Engineer: The target is a VTC domain-containing protein from Alphaproteobacteria.

Target sequence: MNDLSNIDQFTASFSPVSLEDLNAKAEMMARIDNKYVVQSDDLLSLVPDLSEAFDILEIKQQRAFTYDTRYFDDAERSAYYEHHQGKRRGFKVRVRNYVDAGLCFLEVKVKGQRGMTEKYRMPYDLAQLAQLTPDAAAFAQDTYGRQYDKAFDYALRPALDVRYQRMTLVARAGGERMTIDTDLCFQSQNRTFGSGTGVFIVETKSANGRGLADRLLRTKGERPTKRCSKYCIGMAATGQVTRYNRFLPTLRKLGLTVPTPQIGNWAQLCTDVRGRSFGPHTIAA

Starting minibinder: NFIKEFIEKLKKVKNKDKKKLKELVQEFFSKANEFKDFVDEEKLIDYGILLLMNADDPELFEEILKEFIKILENILKKYEKDKKKKKKK

Predicted complex (target, then binder):
């Protein structure tokens, strides 16, 4: 009883999605995504309603899956500041490992028309994380150049590691999905920070942005936000950027105080979670 | 068409060769942007995970594999139908 995590409490009431239902929904499009930052008590209070309409992805008796990501940026943090400032040619370059399956990709995210995100992938060798391989660097250059018709003049290096647990809900009716990320851990070369278990980052995918999950979240006063990028939150939380005002509401929900330069050693902001969140879960290089 | 080639490779894959299976799944998802208009990539990634995590259960692996191939064949049909529409315009 006392050992139940938020993951265990959240997932226990759901039925697993069947292979037949997963197949039936694979071709249903749900192109509109919303992101929310939700306190754990609020999301857990919705579980009775969510469990009536959604099934959970379960594989080999696991309902939460580990995602490890290394983000790359240049010395000027150009990818961060493009996103922080909402610029038209925003980009993200990351190596993502789906840990439970051992799938690993270099991913390049760029903006398409009307702010839609376009994602491009190549296979990536997890052993090559100290720097991007030449093929991966060329892939990022080619992807950016094709998307924006501009040269990619960024000398990429490792910037931030992010690890989290993801749960996936699949609506019984229609093609709606909901992902719930928790146990977030952010790590730079010199600093580790975790959000603890009190907050979920939720993404809903529906045909029109007003799915059942979106409506349930609204009953708790939650509204979608664009200011919850894990990369940007982690770069601010690890003290690697000097401007983070757009992410202050999310930082506060994650339990971060507004730092000053003298207190901006982010280790103090992580003290409440250090002994519990970072030991065996630290991302290896 | 790479989807057609991928389906043929999937029909030949054995659950015992986990490295080859992983390489095949990774190759497929590196090209998934080409068919994003016909299926959500995240739903297909769930199938890739499902296949790889069940490779040690031959009966379940074959069941999952058959269903994944069905999905890919339907995507291929939609892709080819859309391609014909574009040529007529």
């Amino acid at each position: 009883m006392n050992d139940l995590s938020n993951i265990d409490q959240f997932t226990a009431s759901f039925s697993p999605v069947s292979l037949e239902d997963l197949n039936a929904k694979a071709e249903m499009m749900a192109r509109i995504d919303n992101k929310y930052v939700v306190q754990s008590d609020d999301l857990l209070s919705l579980v009775p309603d969510l469990s009536e309409a959604f099934d959970i992805l379960e594989i080999k008796q696991q309902r939460a899956f580990t995602y490890d990501t290394r983000y790359f940026d240049d010395a000027e943090r150009s990818a961060y500041y493009e996103h922080h400032q909402g610029k038209r040619r925003g980009f993200k370059v990351r190596v993502r490992n789906y840990v439970d399956a051992g799938l690993c990709f270099l991913e390049v995210k760029v903006k398409g028309q009307r702010g839609m995100t376009e994602k491009y992938r190549m296979p990536y060798d997890l052993a090559q994380l100290a720097q991007l391989t030449p093929d991966a660097a060329a892939f990022a250059q080619d992807t950016y150049g094709r998307q924006y018709d501009k040269a990619f003049d960024y000398a990429l290096r490792p910037a931030l590691d992010v690890r989290y647990q993801r749960m996936t809900l699949v609506a019984r009716a229609g093609g709606e999905r909901m992902t719930i990320d928790t146990d977030l851990c952010f790590q730079s070369q010199n600093r580790t920070f975790g959000s603890g278990t009190g907050v979920f980052i939720v993404e809903t995918k529906s045909a029109n942005g007003r799915g059942l999950a979106d409506r349930l979240l609204r009953t708790k006063g939650e509204r979608p936000t664009k200011r919850c990028s894990k990369y940007c939150i982690g770069m601010a939380a690890t003290g690697q950027v000097t401007r983070y005002n757009r992410f202050l509401p999310t930082l506060r929900k994650l339990g971060l105080t507004v730092p000053t330069p003298q207190i901006g050693n982010w280790a103090q902001l992580c003290t409440d979670v250090r002994g519990r969140s970072f030991g065996p879960h630290t991302i290896a290089a | 068409n790479f989807i057609k080639e991928f389906i043929e490779k999937l029909k030949k894959v054995k659950n015992k060769d986990k490295k080859k299976l992983k390489e095949l799944v990774q190759e497929f998802f590196s090209k998934a942007n080409e068919f994003k208009d016909f299926v959500d990539e995240e739903k297909l990634i769930d199938y890739g995970i499902l296949l790889l995590m069940n490779a040690d259960d031959p009966e379940l692996f074959e069941e999952i594999l058959k269903e994944f191939i069905k999905i890919l064949e339907n995507i291929l049909k939609k892709y080819e139908k859309d391609k014909k529409k574009k040529k007529k315009k």

Analyst: All structures and outcomes here come from computational prediction, not measurement.

Engineer: What does F29Y+E41I do to the binder?

Analyst: It is predicted to bind far worse than the start. Position 29, in helix 2, rests against target F105 with either ring. In helix 3, E41 forms a salt bridge with target R121, which isoleucine hardly reaches. Losing that pair may hurt, although binder E42 picks up the arginine and the tyrosine could share the blame.

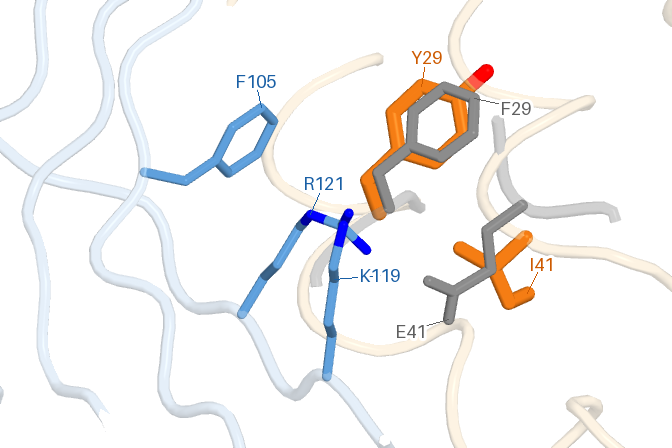
F29Y+E41I near target F105, K119 and R121, with old side chains gray, new ones orange and target residues blue. In every panel, a dashed line is a polar contact in that particular model; the text goes by what most predictions agree on, which may be fewer bonds.

Engineer: And F29V+E42R?

Analyst: Predicted binding is about the same, so the start remains the current lead. The smaller valine still meets target F105. Reversing the charge at 42, in helix 3, trades a salt bridge with target K205 for one with target E203, while bringing arginine near the target's positive R166 and K205. Gains and losses may cancel.

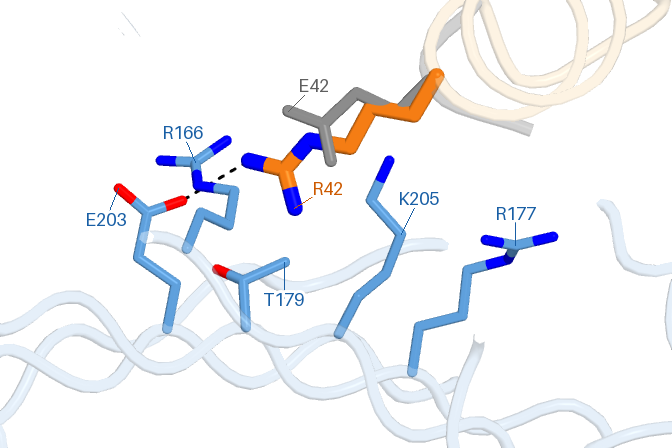
E42R beside target R166, E203 and K205.

Engineer: What about I45M, in helix 3?

Analyst: That is a better predicted binder and becomes the current lead. Both side chains lie against target Y98, so the contacts offer no clear explanation. Flexible, unbranched methionine may fit the ring more comfortably.

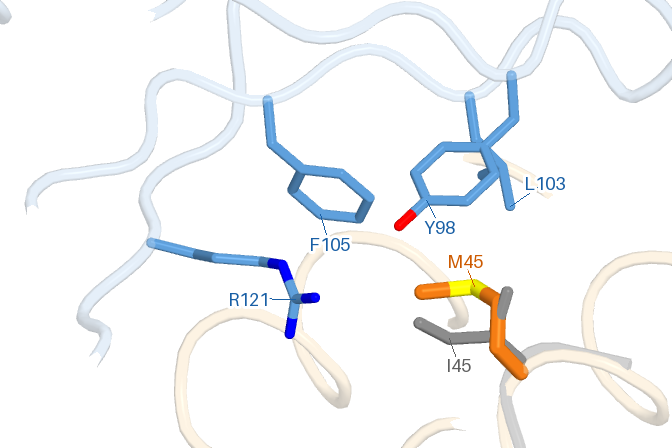
I45M among target Y98, L103 and F105.

Engineer: How does adding L50Y+M53W, further along that helix, fare?

Analyst: The variant is a far poorer predicted binder. Tyrosine keeps leucine's contact with target I59 and adds target L19 and L57. Tryptophan retains methionine's partners, reaches target Q62 and makes a backbone hydrogen bond to target K60. However, binder Q26 and K43 lose hydrogen bonds to the target backbone, suggesting that the combined bulk disturbs the fit elsewhere.

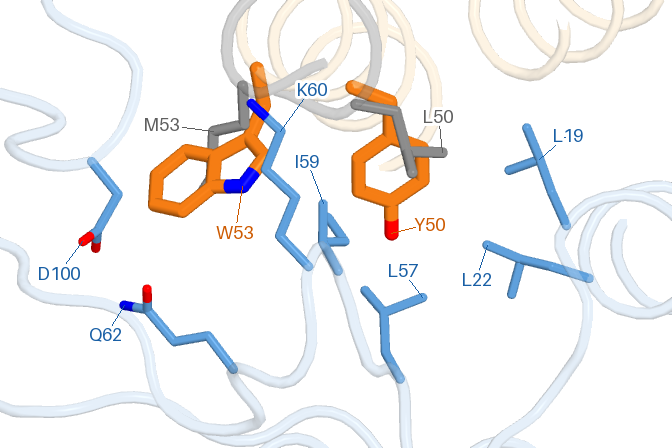
L50Y+M53W with target L19, L57, I59, K60 and Q62.

Engineer: What happens with V39F+N74S?

Analyst: It is predicted to bind about as well as the current lead. Loop position 39 only grazes target A26 and M29, even as phenylalanine. In helix 4, serine replaces asparagine's packing against target E27 with a hydrogen bond. Neither change is kept.

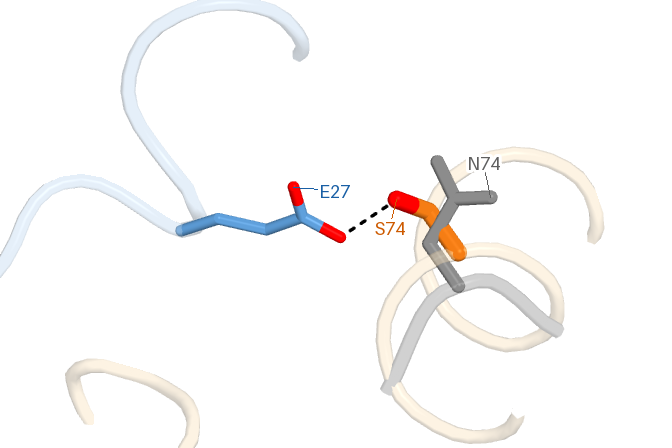
N74S next to target E27.

Engineer: And E42L+E67K?

Analyst: This pair is predicted to bind much worse. Leucine touches target R177 and K205 but cannot make glutamate's salt bridge to the latter. In helix 4, lysine stays against target L19 but loses the packing and hydrogen bond with target N23. Either loss could matter, as could the hydrogen bonds that binder Q26 and K43 give up.

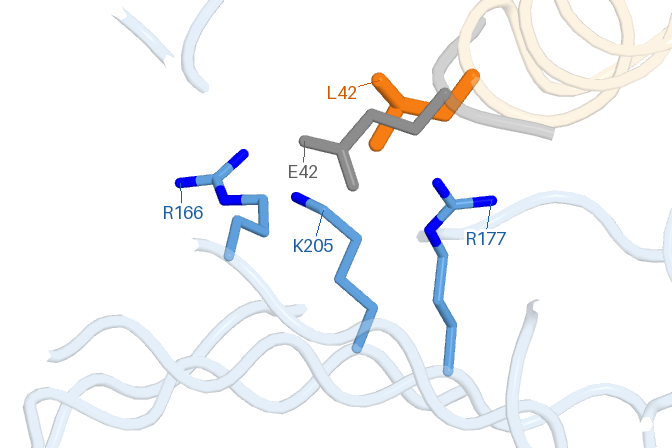
E42L near target R166, R177 and K205.

Engineer: How about L50M+N74R?

Analyst: It is predicted to bind better, and both changes join I45M in the current lead. Methionine spans target L19 and I59, where leucine meets only I59. Arginine keeps asparagine's contact with target E27, adds a salt bridge to it, and hydrogen bonds to the side chain and backbone of target N23. A long, positive residue plausibly suits this polar, acidic patch, but neither change is tested alone.

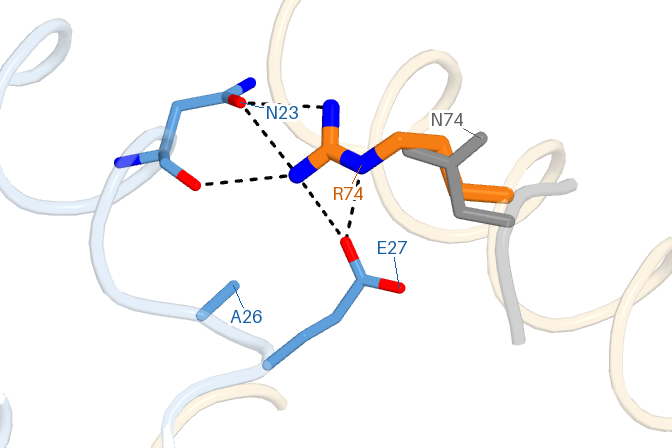
N74R alongside target N23, A26 and E27.

Engineer: What does D40S do in the loop before helix 3?

Analyst: Predicted binding holds level, and D40 stays. Aspartate touches target M29 and hydrogen bonds to the backbone of target A30, while serine only brushes the surface. Binder V39 settles against target A26, which may compensate.

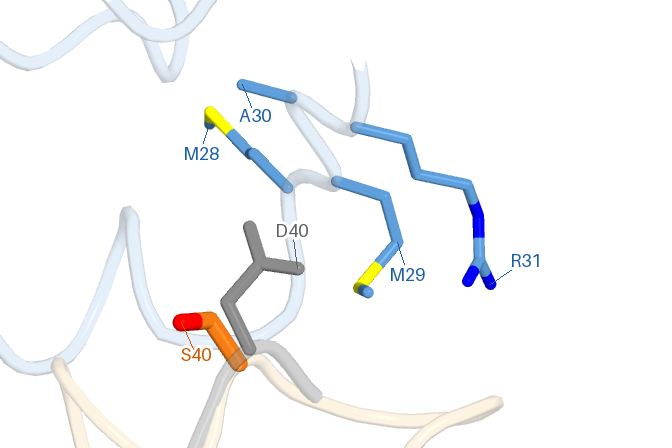
D40S by target M28, M29, A30 and R31.

Engineer: And D56G, in the loop after that helix?

Analyst: The variant is neither a better nor a poorer predicted binder, and is set aside. Glycine loses the salt bridge with target K60 and has no lasting contact of its own. That bridge apparently contributes little, as is common when water competes for the charges.

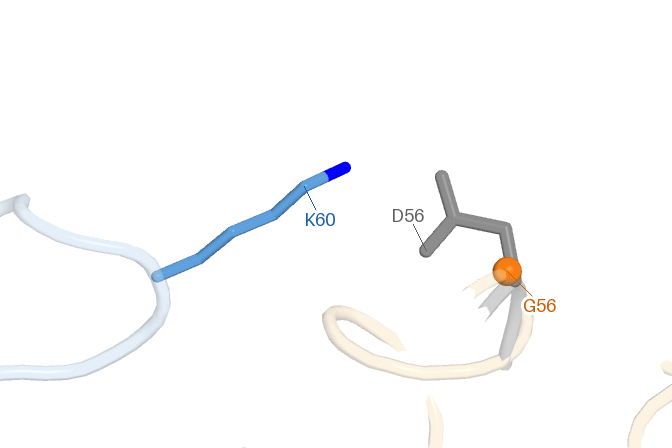
D56G near target K60.

Engineer: What comes of N33Q+I71L?

Analyst: There is little difference in predicted binding, so the current lead stands. In helix 2, glutamine preserves the hydrogen bond to the backbone of target K119 and the contact with target Y120. In helix 4, position 71 shifts from target N23 and A26 to A26 and E27. Both changes conserve the chemistry, which probably explains the tolerance.

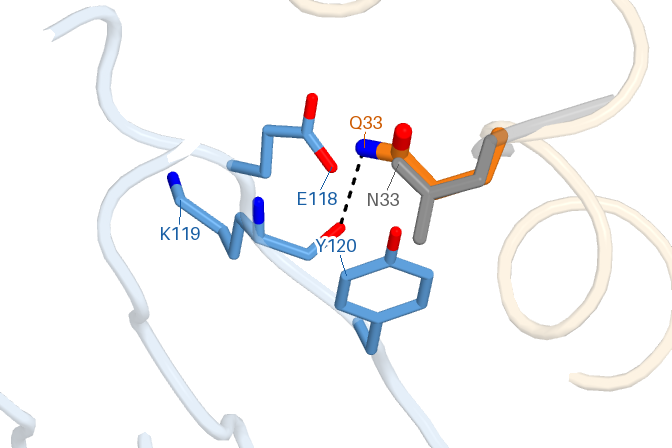
N33Q beside target E118, K119 and Y120.

Engineer: How does Y47F, in helix 3, compare?

Analyst: It is a comparable predicted binder and is not carried forward. Removing the hydroxyl removes a hydrogen bond to the backbone of target N23, but the ring still sits against target L22. The hydroxyl seems dispensable.

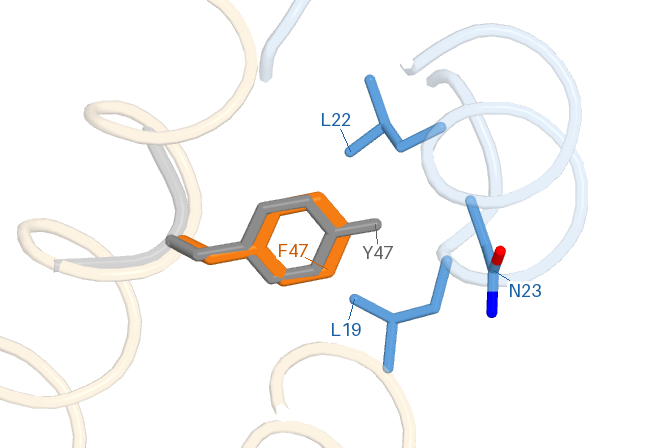
Y47F with target L19, L22 and N23.

Engineer: What about the loop changes D40S+D57E?

Analyst: Together they leave predicted binding essentially unchanged, and neither is kept. Serine again gives up the hydrogen bond to target A30. Glutamate reaches target K60 for a salt bridge, where the shorter aspartate has no stable partner. Since D40S alone is also neutral, the added bridge appears to offer little.

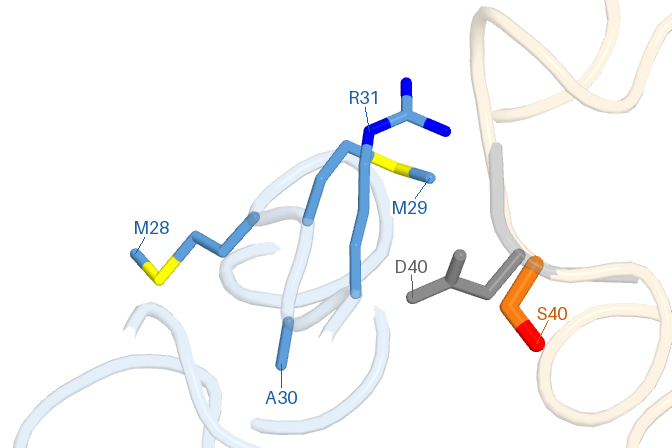
D40S near target M29, A30 and R31.

Engineer: And D40Y?

Analyst: That is predicted to bind worse. Tyrosine lies against target E27 and M28, abandoning aspartate's contacts with target M29 and A30. Serine loses the same hydrogen bond without penalty, so the ring's bulk is the likelier problem. Consistent with that, binder N33 and K43 lose hydrogen bonds to the target backbone.

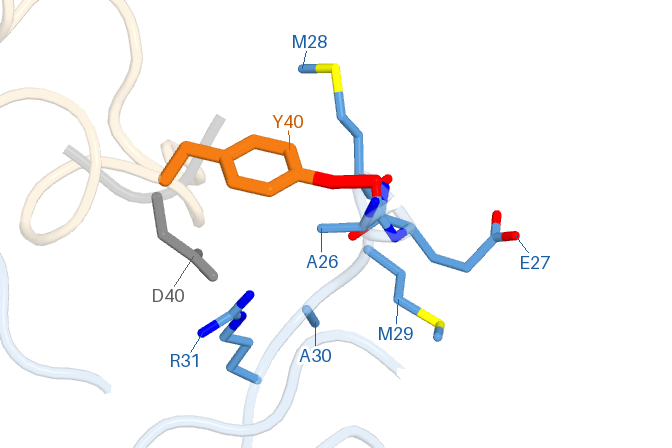
D40Y among target E27, M28, M29 and A30.

Engineer: What does I49M do in helix 3?

Analyst: The variant roughly matches the current lead in predicted binding and is not adopted. Methionine keeps the contact with target A101 and exchanges target Y98 for F65, apparently an even trade between aromatic neighbors.

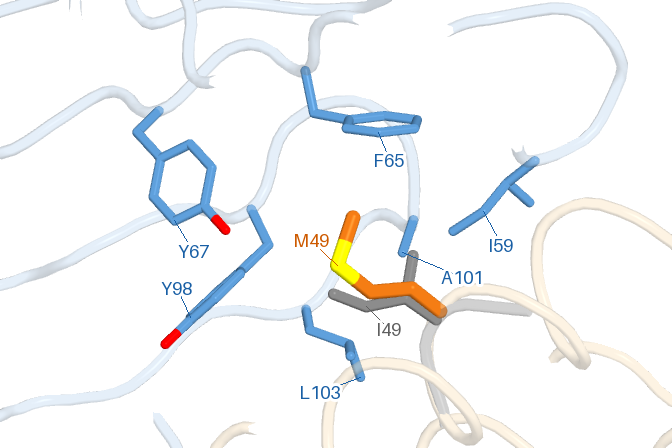
I49M near target F65, Y98 and A101.

Engineer: Which design comes out best overall?

Analyst: The one carrying I45M+L50M+N74R, a better predicted binder than the start, with a confidently modelled interface.

Final sequence: NFIKEFIEKLKKVKNKDKKKLKELVQEFFSKANEFKDFVDEEKLMDYGIMLLMNADDPELFEEILKEFIKILERILKKYEKDKKKKKKK

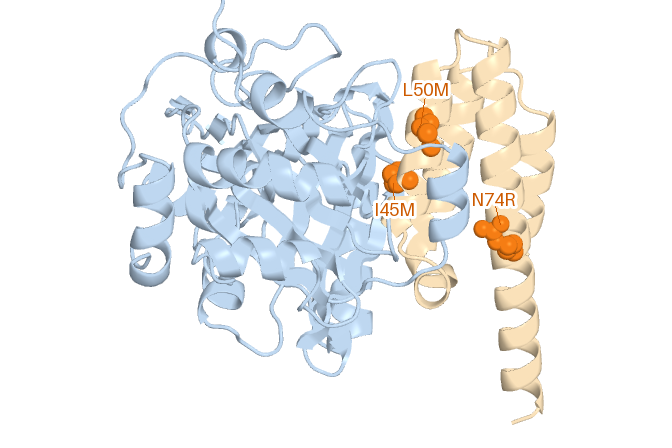
The final complex, with the target pale blue, the binder pale orange and the side chains of I45M+L50M+N74R as orange spheres.

Engineer: So what does this target want from a binder?

Analyst: The predictions favor flexible hydrophobic side chains on helix 3: binder M45 against target Y98 and F105, and binder M50 and M53 around target I59. They also favor a long, positive residue at 74, facing target N23 and E27, though its benefit is seen only together with L50M. Methionine is no general remedy, since it adds nothing at 49.

Around that core, binder E41 and E42 pair with target R121 and K205, and binder E67 hydrogen bonds to target N23. Keeping these glutamates is the cautious choice, although arginine at 42 is tolerated alongside F29V. Position 40 suits a small polar residue, position 47 accepts tyrosine or phenylalanine, and salt bridges to target K60 seem optional.

The predictions argue against a bulky ring at 40 and against large aromatics at 50 and 53 together. They also disfavor F29Y+E41I and E42L+E67K, which both replace a salt-bridging glutamate with a hydrophobic residue, though the cost of each individual change is unresolved.